Side-chain swaps in a minibinder against a Pseudomonas histidine kinase

The target is a histidine kinase from Pseudomonas, possibly a single domain of it.

Target sequence: MSWNPRQLSARQSLMDSRTRMIDIQECLDHLELIPCDVDATQCLARHIRWLALSADTALLASTNGFCLELYNLINTPRFDKKMNDTTLQTLKKCCNLLAWQLELTNPRTGILHMDRREEIILLSELKKSLKSTLTITTRSFKTARLLTL

Starting binder sequence: DAEEIFLRVARRFLKEELSLGSLSKRRQALSILRKLRRRLRRVDDDDEESIEVIVESAMNDFRELREA

Backbone model:
Amino acid sequence: MSWNPRQLSARQSLMDSRTRMIDIQECLDHLELIPCDVDATQCLARHIRWLALSADTALLASTNGFCLELYNLINTPRFDKKMNDTTLQTLKKCCNLLAWQLELTNPRTGILHMDRREEIILLSELKKSLKSTLTITTRSFKTARLLTL
Amino acid sequence: DAEEIFLRVARRFLKEELSLGSLSKRRQALSILRKLRRRLRRVDDDDEESIEVIVESAMNDFRELREA
């Protein structure tokens, strides 16, 4: 089997995406030490955006939706202020799963033999964590007033 | 070739432990796999002895990770 230019470019894109996951994991490790670091949060969003744009190739079709959903969730004006420990841990699980998906993607065919149940569960948990942060803040204010009465 | 060998090992890692493992172990297993891929790329596909040593090393690292 020989590689044509389109296959070589797609393989390189997959390899670049795998390397970028290392940078993403470094950003997440930094955020665990220094939560709400705006620069690290923006760096993370930039890397995930690059993955989502790269995942629009035939080899990365299986991960494209996951990358886009992650980007849409974290590319918000105050995500750095919404990052609590629960959100960070869930995001670390999402990015670890994405790293596995990329490592197990067949560079010849783009086929990925992983079911999507964990992906769906983690995205749901991430969305709930982001909503609960806003809801908990409102509820905590109301609860704090009630408890002091 | 090297990628097919890598994928067989990686699928074995995934099948055997990672659905049940902690995030820390899943990250370490991924590090082992990335090292395996790098080492496999540095040897000729015909060098079966080196390939066997490299794969055995990764399988031993994974076994030690499971037992920790």

All structures and binding outcomes here are computed predictions rather than measurements.

The first step swaps E4→D in the binder's first helix, and predicted binding is essentially unchanged. Glutamate forms a salt bridge with the target's R108, and aspartate, shorter by a carbon, forms it too. The pairing appears to tolerate either length of acidic side chain. The starting design remains the current lead.

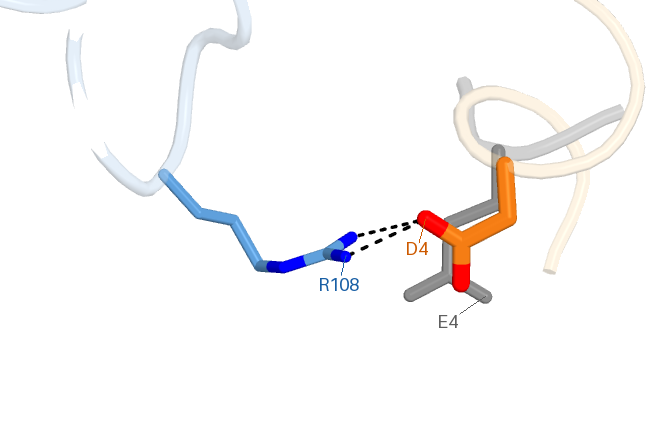
The E4→D swap beside the target's R108, with the old side chain in gray, the new one in orange and target residues in blue. The close-ups each come from a single predicted structure, whose polar contacts are dashed; the description keeps to bonds found in a majority of the models.

With R34→Y, in the second helix, the binder is predicted to bind much worse. The arginine lies against the target's I22, hydrogen bonds to Q25 and forms a salt bridge with E103. The tyrosine variant cannot be placed on the target with confidence, so its contacts are unknown. A plausible cause is that a rigid, neutral ring supplies neither the reach nor the positive charge that suits E103. R34 stays.

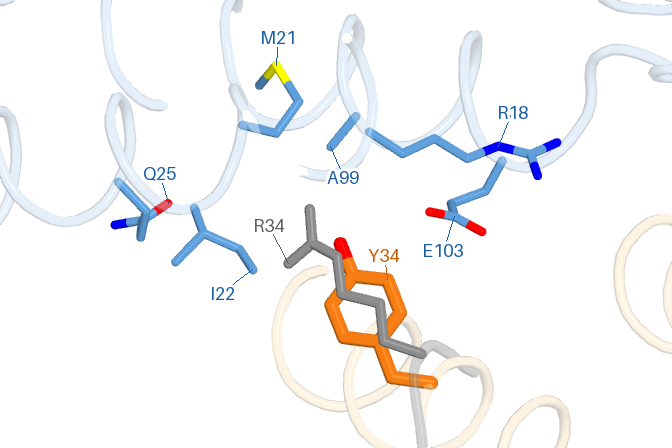
The R34→Y swap with the target's R18, M21, I22, Q25, A99 and E103.

Swapping L14→Y in the first helix puts the design far ahead in the prediction. Leucine rests on a hydrophobic patch formed by the target's W100, L104 and M114. Tyrosine keeps these contacts, extends to L97 and adds a hydrogen bond to E118. The site seems suited to a long aromatic side chain with a polar tip, which can cover the patch and meet the carboxylate beyond it.

Elsewhere, the binder's A10 eases off the target's L104, its L30 leaves the target's E103, and its R41 no longer sits near the like charge of the target's R18. The Y14 design becomes the current lead.

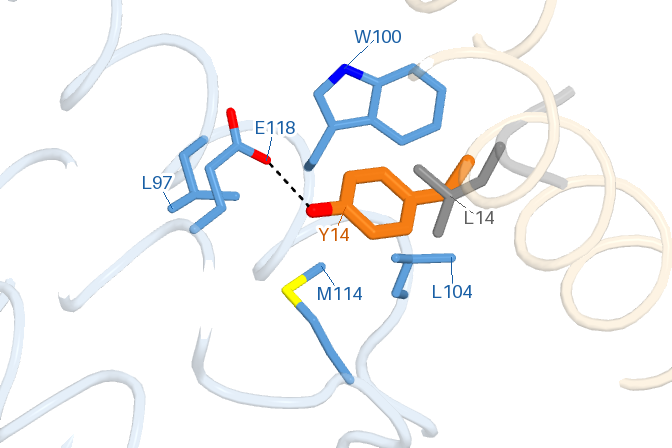
The L14→Y swap with the target's L97, W100, L104, M114 and E118.

Next, L30→R in the second helix comes out far behind in the prediction. Leucine sits against the target's A99 and W100. Arginine still touches both and gains a hydrogen bond to N96, so the contacts alone do not reveal the cost. It may lie in confining a long, charged side chain to a mostly nonpolar spot without an acidic partner. Leucine is retained.

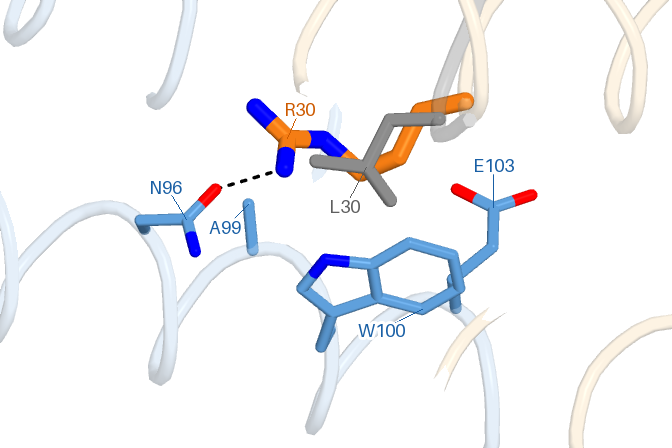
The L30→R swap with the target's N96, A99, W100 and E103.

The swap F62→L, in the third helix, is predicted to bind worse than the current lead. Neither residue makes lasting contact with the target. Elsewhere, the binder's E17 loses the target's W100, its L30 regains the target's E103, and its R41 returns to the vicinity of the target's R18. A smaller side chain might alter how the binder's helices settle together, but any effect is indirect and its cause uncertain. F62 is kept.

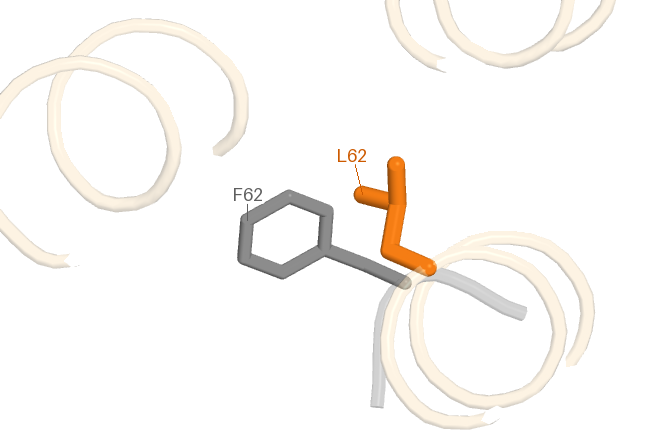
The F62→L swap, with no target residue close enough to be drawn.

Also in the third helix, V53→A finishes about level in the prediction. Valine and alanine both lack steady contact with the target, and trimming the side chain appears to matter little to the interface. The current lead is unchanged.

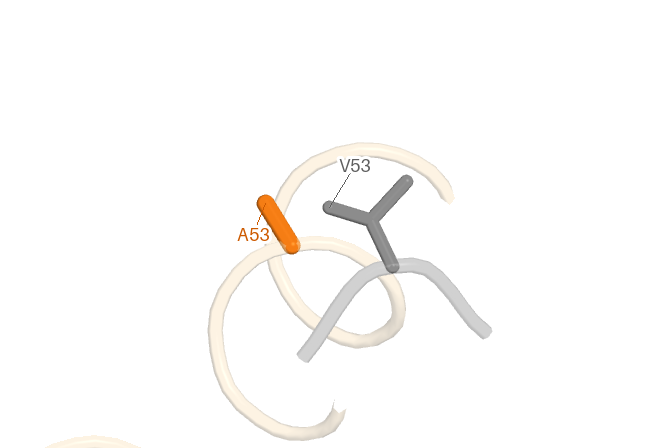
The V53→A swap, with no target residue near enough to appear.

The binder's R11→V, in the first helix, likewise leaves predicted binding about where it was. Arginine leans on the target's L104, while valine touches both L104 and H113. The binder's L7 also reaches H113, and its E3 forms a salt bridge with the target's own R11, but its E17 slips off the target's W100. These rearrangements bring no net gain, and the arginine's charge seems dispensable here. The swap is not carried forward.

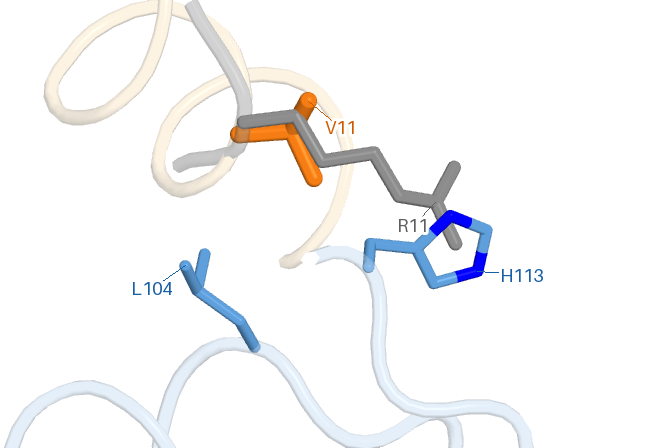
The binder's R11→V swap with the target's L104 and H113.

With Y14→H, the design falls behind in the prediction. Histidine keeps the contacts with the target's W100, L104 and M114 but loses both L97 and the hydrogen bond to E118. The binder's R41 also moves close to the target's R18 again. A ring able to hydrogen bond is apparently not enough, since the smaller histidine seems to lack tyrosine's reach. Y14 stays.

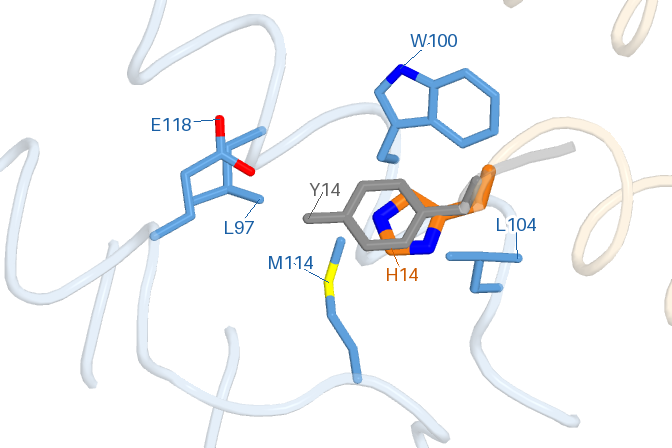
The Y14→H swap with the target's L97, W100, L104, M114 and E118.

Predicted binding is much worse for A10→Y, a turn earlier on the same helix. In the current lead, alanine only grazes the target's W100 and L104, and the tyrosine variant yields no reliable model of the complex. The likely reading is that the helix passes too close to the target here to admit a large ring. Light contact does not necessarily mean spare room, and alanine is retained.

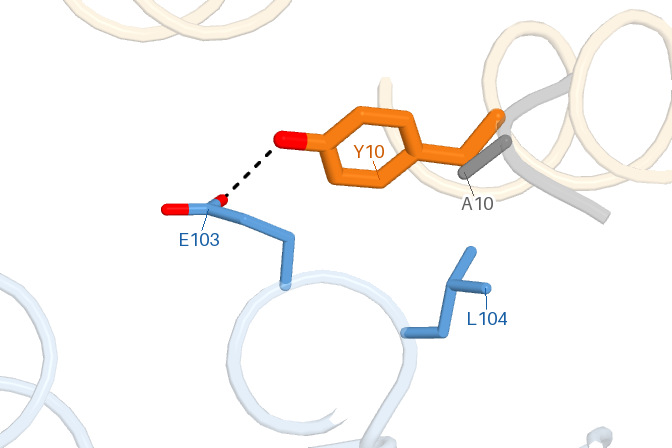
The A10→Y swap with the target's E103 and L104.

The swap L30→F comes out well behind in the prediction. Phenylalanine keeps leucine's contacts with the target's A99 and W100 and adds E103, and the binder's E17 gains a hydrogen bond to the target's N96. However, the binder's R26 loses its salt bridge with the target's E118, and its A29 lifts off the target's W100.

The ring may be pushing the second helix out of position. Because both a charged and a hydrophobic replacement fare badly, and both are larger than leucine, size and shape offer the simplest shared explanation. L30 stays.

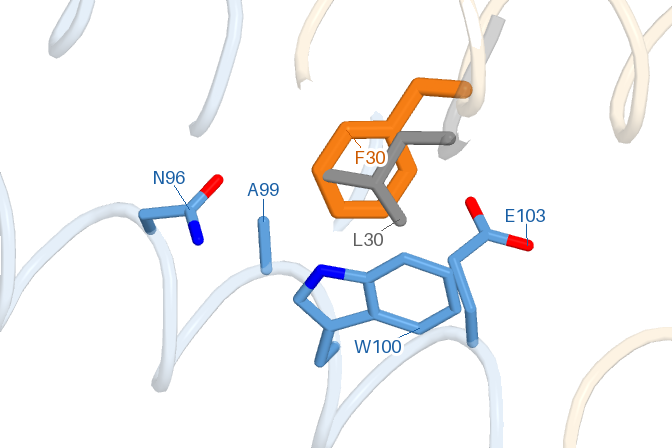
The L30→F swap with the target's N96, A99, W100 and E103.

With E17→S in the first helix, the binder is predicted to bind better. Glutamate and serine both lie against the target's W100, and with serine the binder's A10 settles back onto the target's L104. The contacts change too little to establish a cause, but a small, neutral residue may fit beside the tryptophan more easily than a carboxylate that needs water around it. The design carrying Y14 and S17 becomes the current lead.

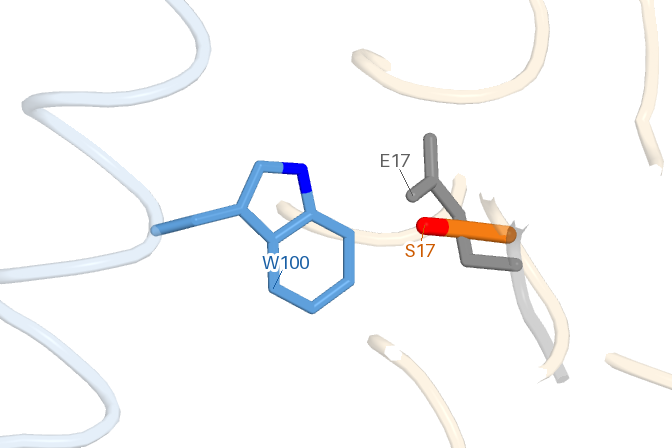
The E17→S swap beside the target's W100.

In the second helix, R27→Y makes no appreciable difference to predicted binding. The arginine only brushes the target's Q25, D29 and N96. Tyrosine hydrogen bonds to Q25 and to the backbone of K92, and it rests against N96. The firmer contacts bring no benefit, perhaps because these polar groups are already well satisfied by water. The current lead keeps R27.

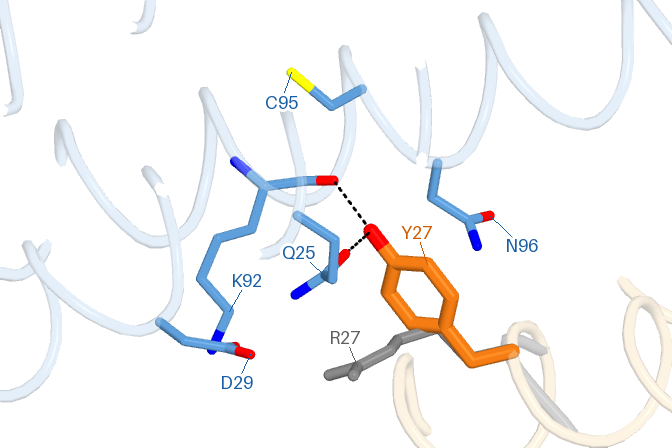
The R27→Y swap with the target's Q25, D29, K92, C95 and N96.

The loop swap D45→N is roughly a tie in the prediction. Neither side chain engages the target consistently, so removing the negative charge seems to have little bearing on the interface. It is not adopted.

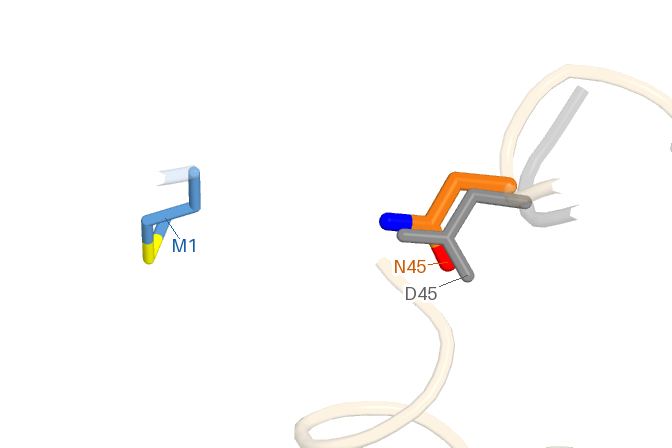
The D45→N swap with the target's M1.

Reverting Y14→L in the current lead gives a design predicted to bind much worse. Leucine again touches the target's W100, L104 and M114, but it gives up L97 and the hydrogen bond to E118. A new salt bridge between the binder's D1 and the target's R108 does not compensate. Tyrosine's advantage therefore holds with S17 present, and Y14 is kept. Leucine and histidine each lack both the L97 and E118 contacts, so the separate value of each is unresolved.

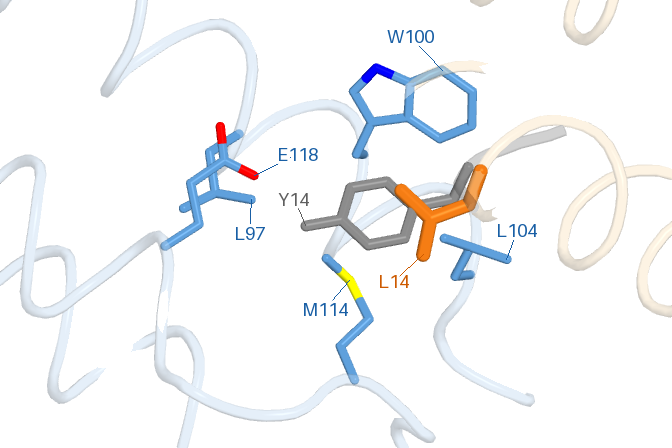
The Y14→L swap with the target's L97, W100, L104, M114 and E118.

At the binder's N-terminus, D1→S comes out about even in the prediction. Aspartate makes only glancing contact with the target's M1, and serine has no consistent partner. The binder's E3 trades the target's P107 for contact with W3 and a salt bridge with R108, while its R27 settles against the target's Q25. This end of the binder seems able to adopt different arrangements at little cost. D1 remains.

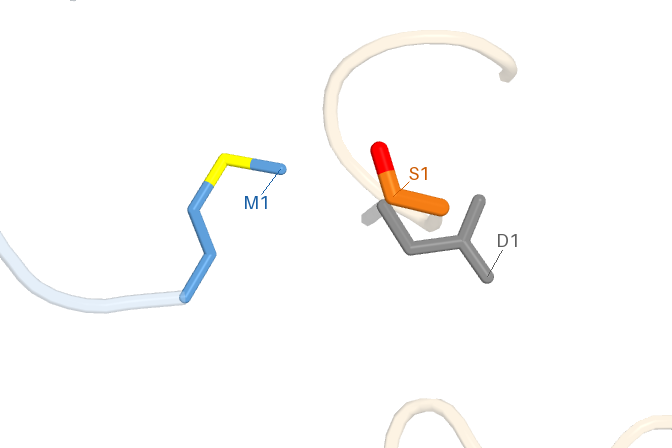
The D1→S swap with the target's M1.

Repeating F62→L, now with S17 in place, leaves the design about level with the current lead in the prediction. As before, neither residue holds a contact with the target. The earlier penalty may have depended on E17 or may reflect variation between predictions, and the contacts do not decide the matter. The swap is not kept.

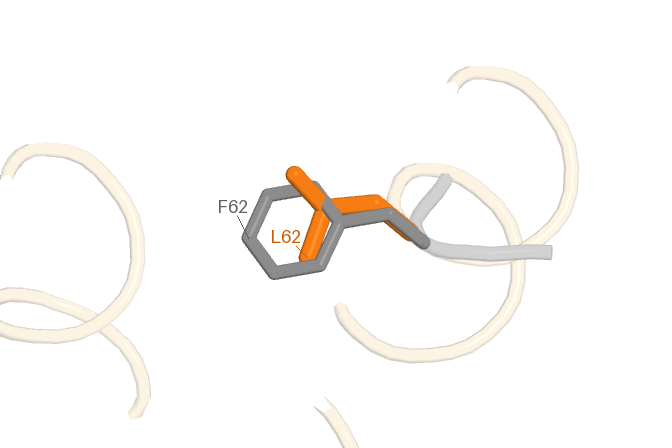
The F62→L swap in the S17 design, with no target residue within drawing range.

The best design overall carries L14→Y and E17→S. It is predicted to bind far better than the starting design, and its interface is modelled with confidence.

Final binder sequence: DAEEIFLRVARRFYKESLSLGSLSKRRQALSILRKLRRRLRRVDDDDEESIEVIVESAMNDFRELREA

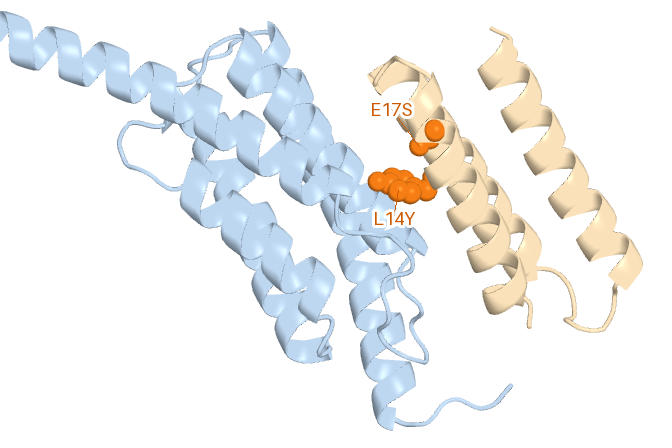
The whole final complex, with the target in pale blue, the binder in pale orange and the swapped side chains Y14 and S17 as orange spheres.

The predictions favor a binder whose first two helices close around the target's W100 and L104. The binder's F13, Y14, S17, A29, L30 and L33 surround W100, while its L7, A10 and Y14 cover L104. Position 14 gives the largest gain and favors tyrosine, which spans the hydrophobic patch to the target's L97 and hydrogen bonds to E118. Position 30 favors leucine over larger side chains, position 10 favors a small alanine over tyrosine, and position 17 favors neutral serine over glutamate.

Around this core, the predictions favor keeping the binder's R34 paired with the target's E103. The binder's R37 and R26 also form salt bridges, with the target's E103 and E118 respectively, although neither is tested by a swap. The changes to avoid are added bulk at binder positions 10 and 30, a shorter side chain at 14, and tyrosine in place of the arginine at 34. The swaps tried at positions 1, 4, 11, 27, 45 and 53 have little predicted effect, even where they add contacts.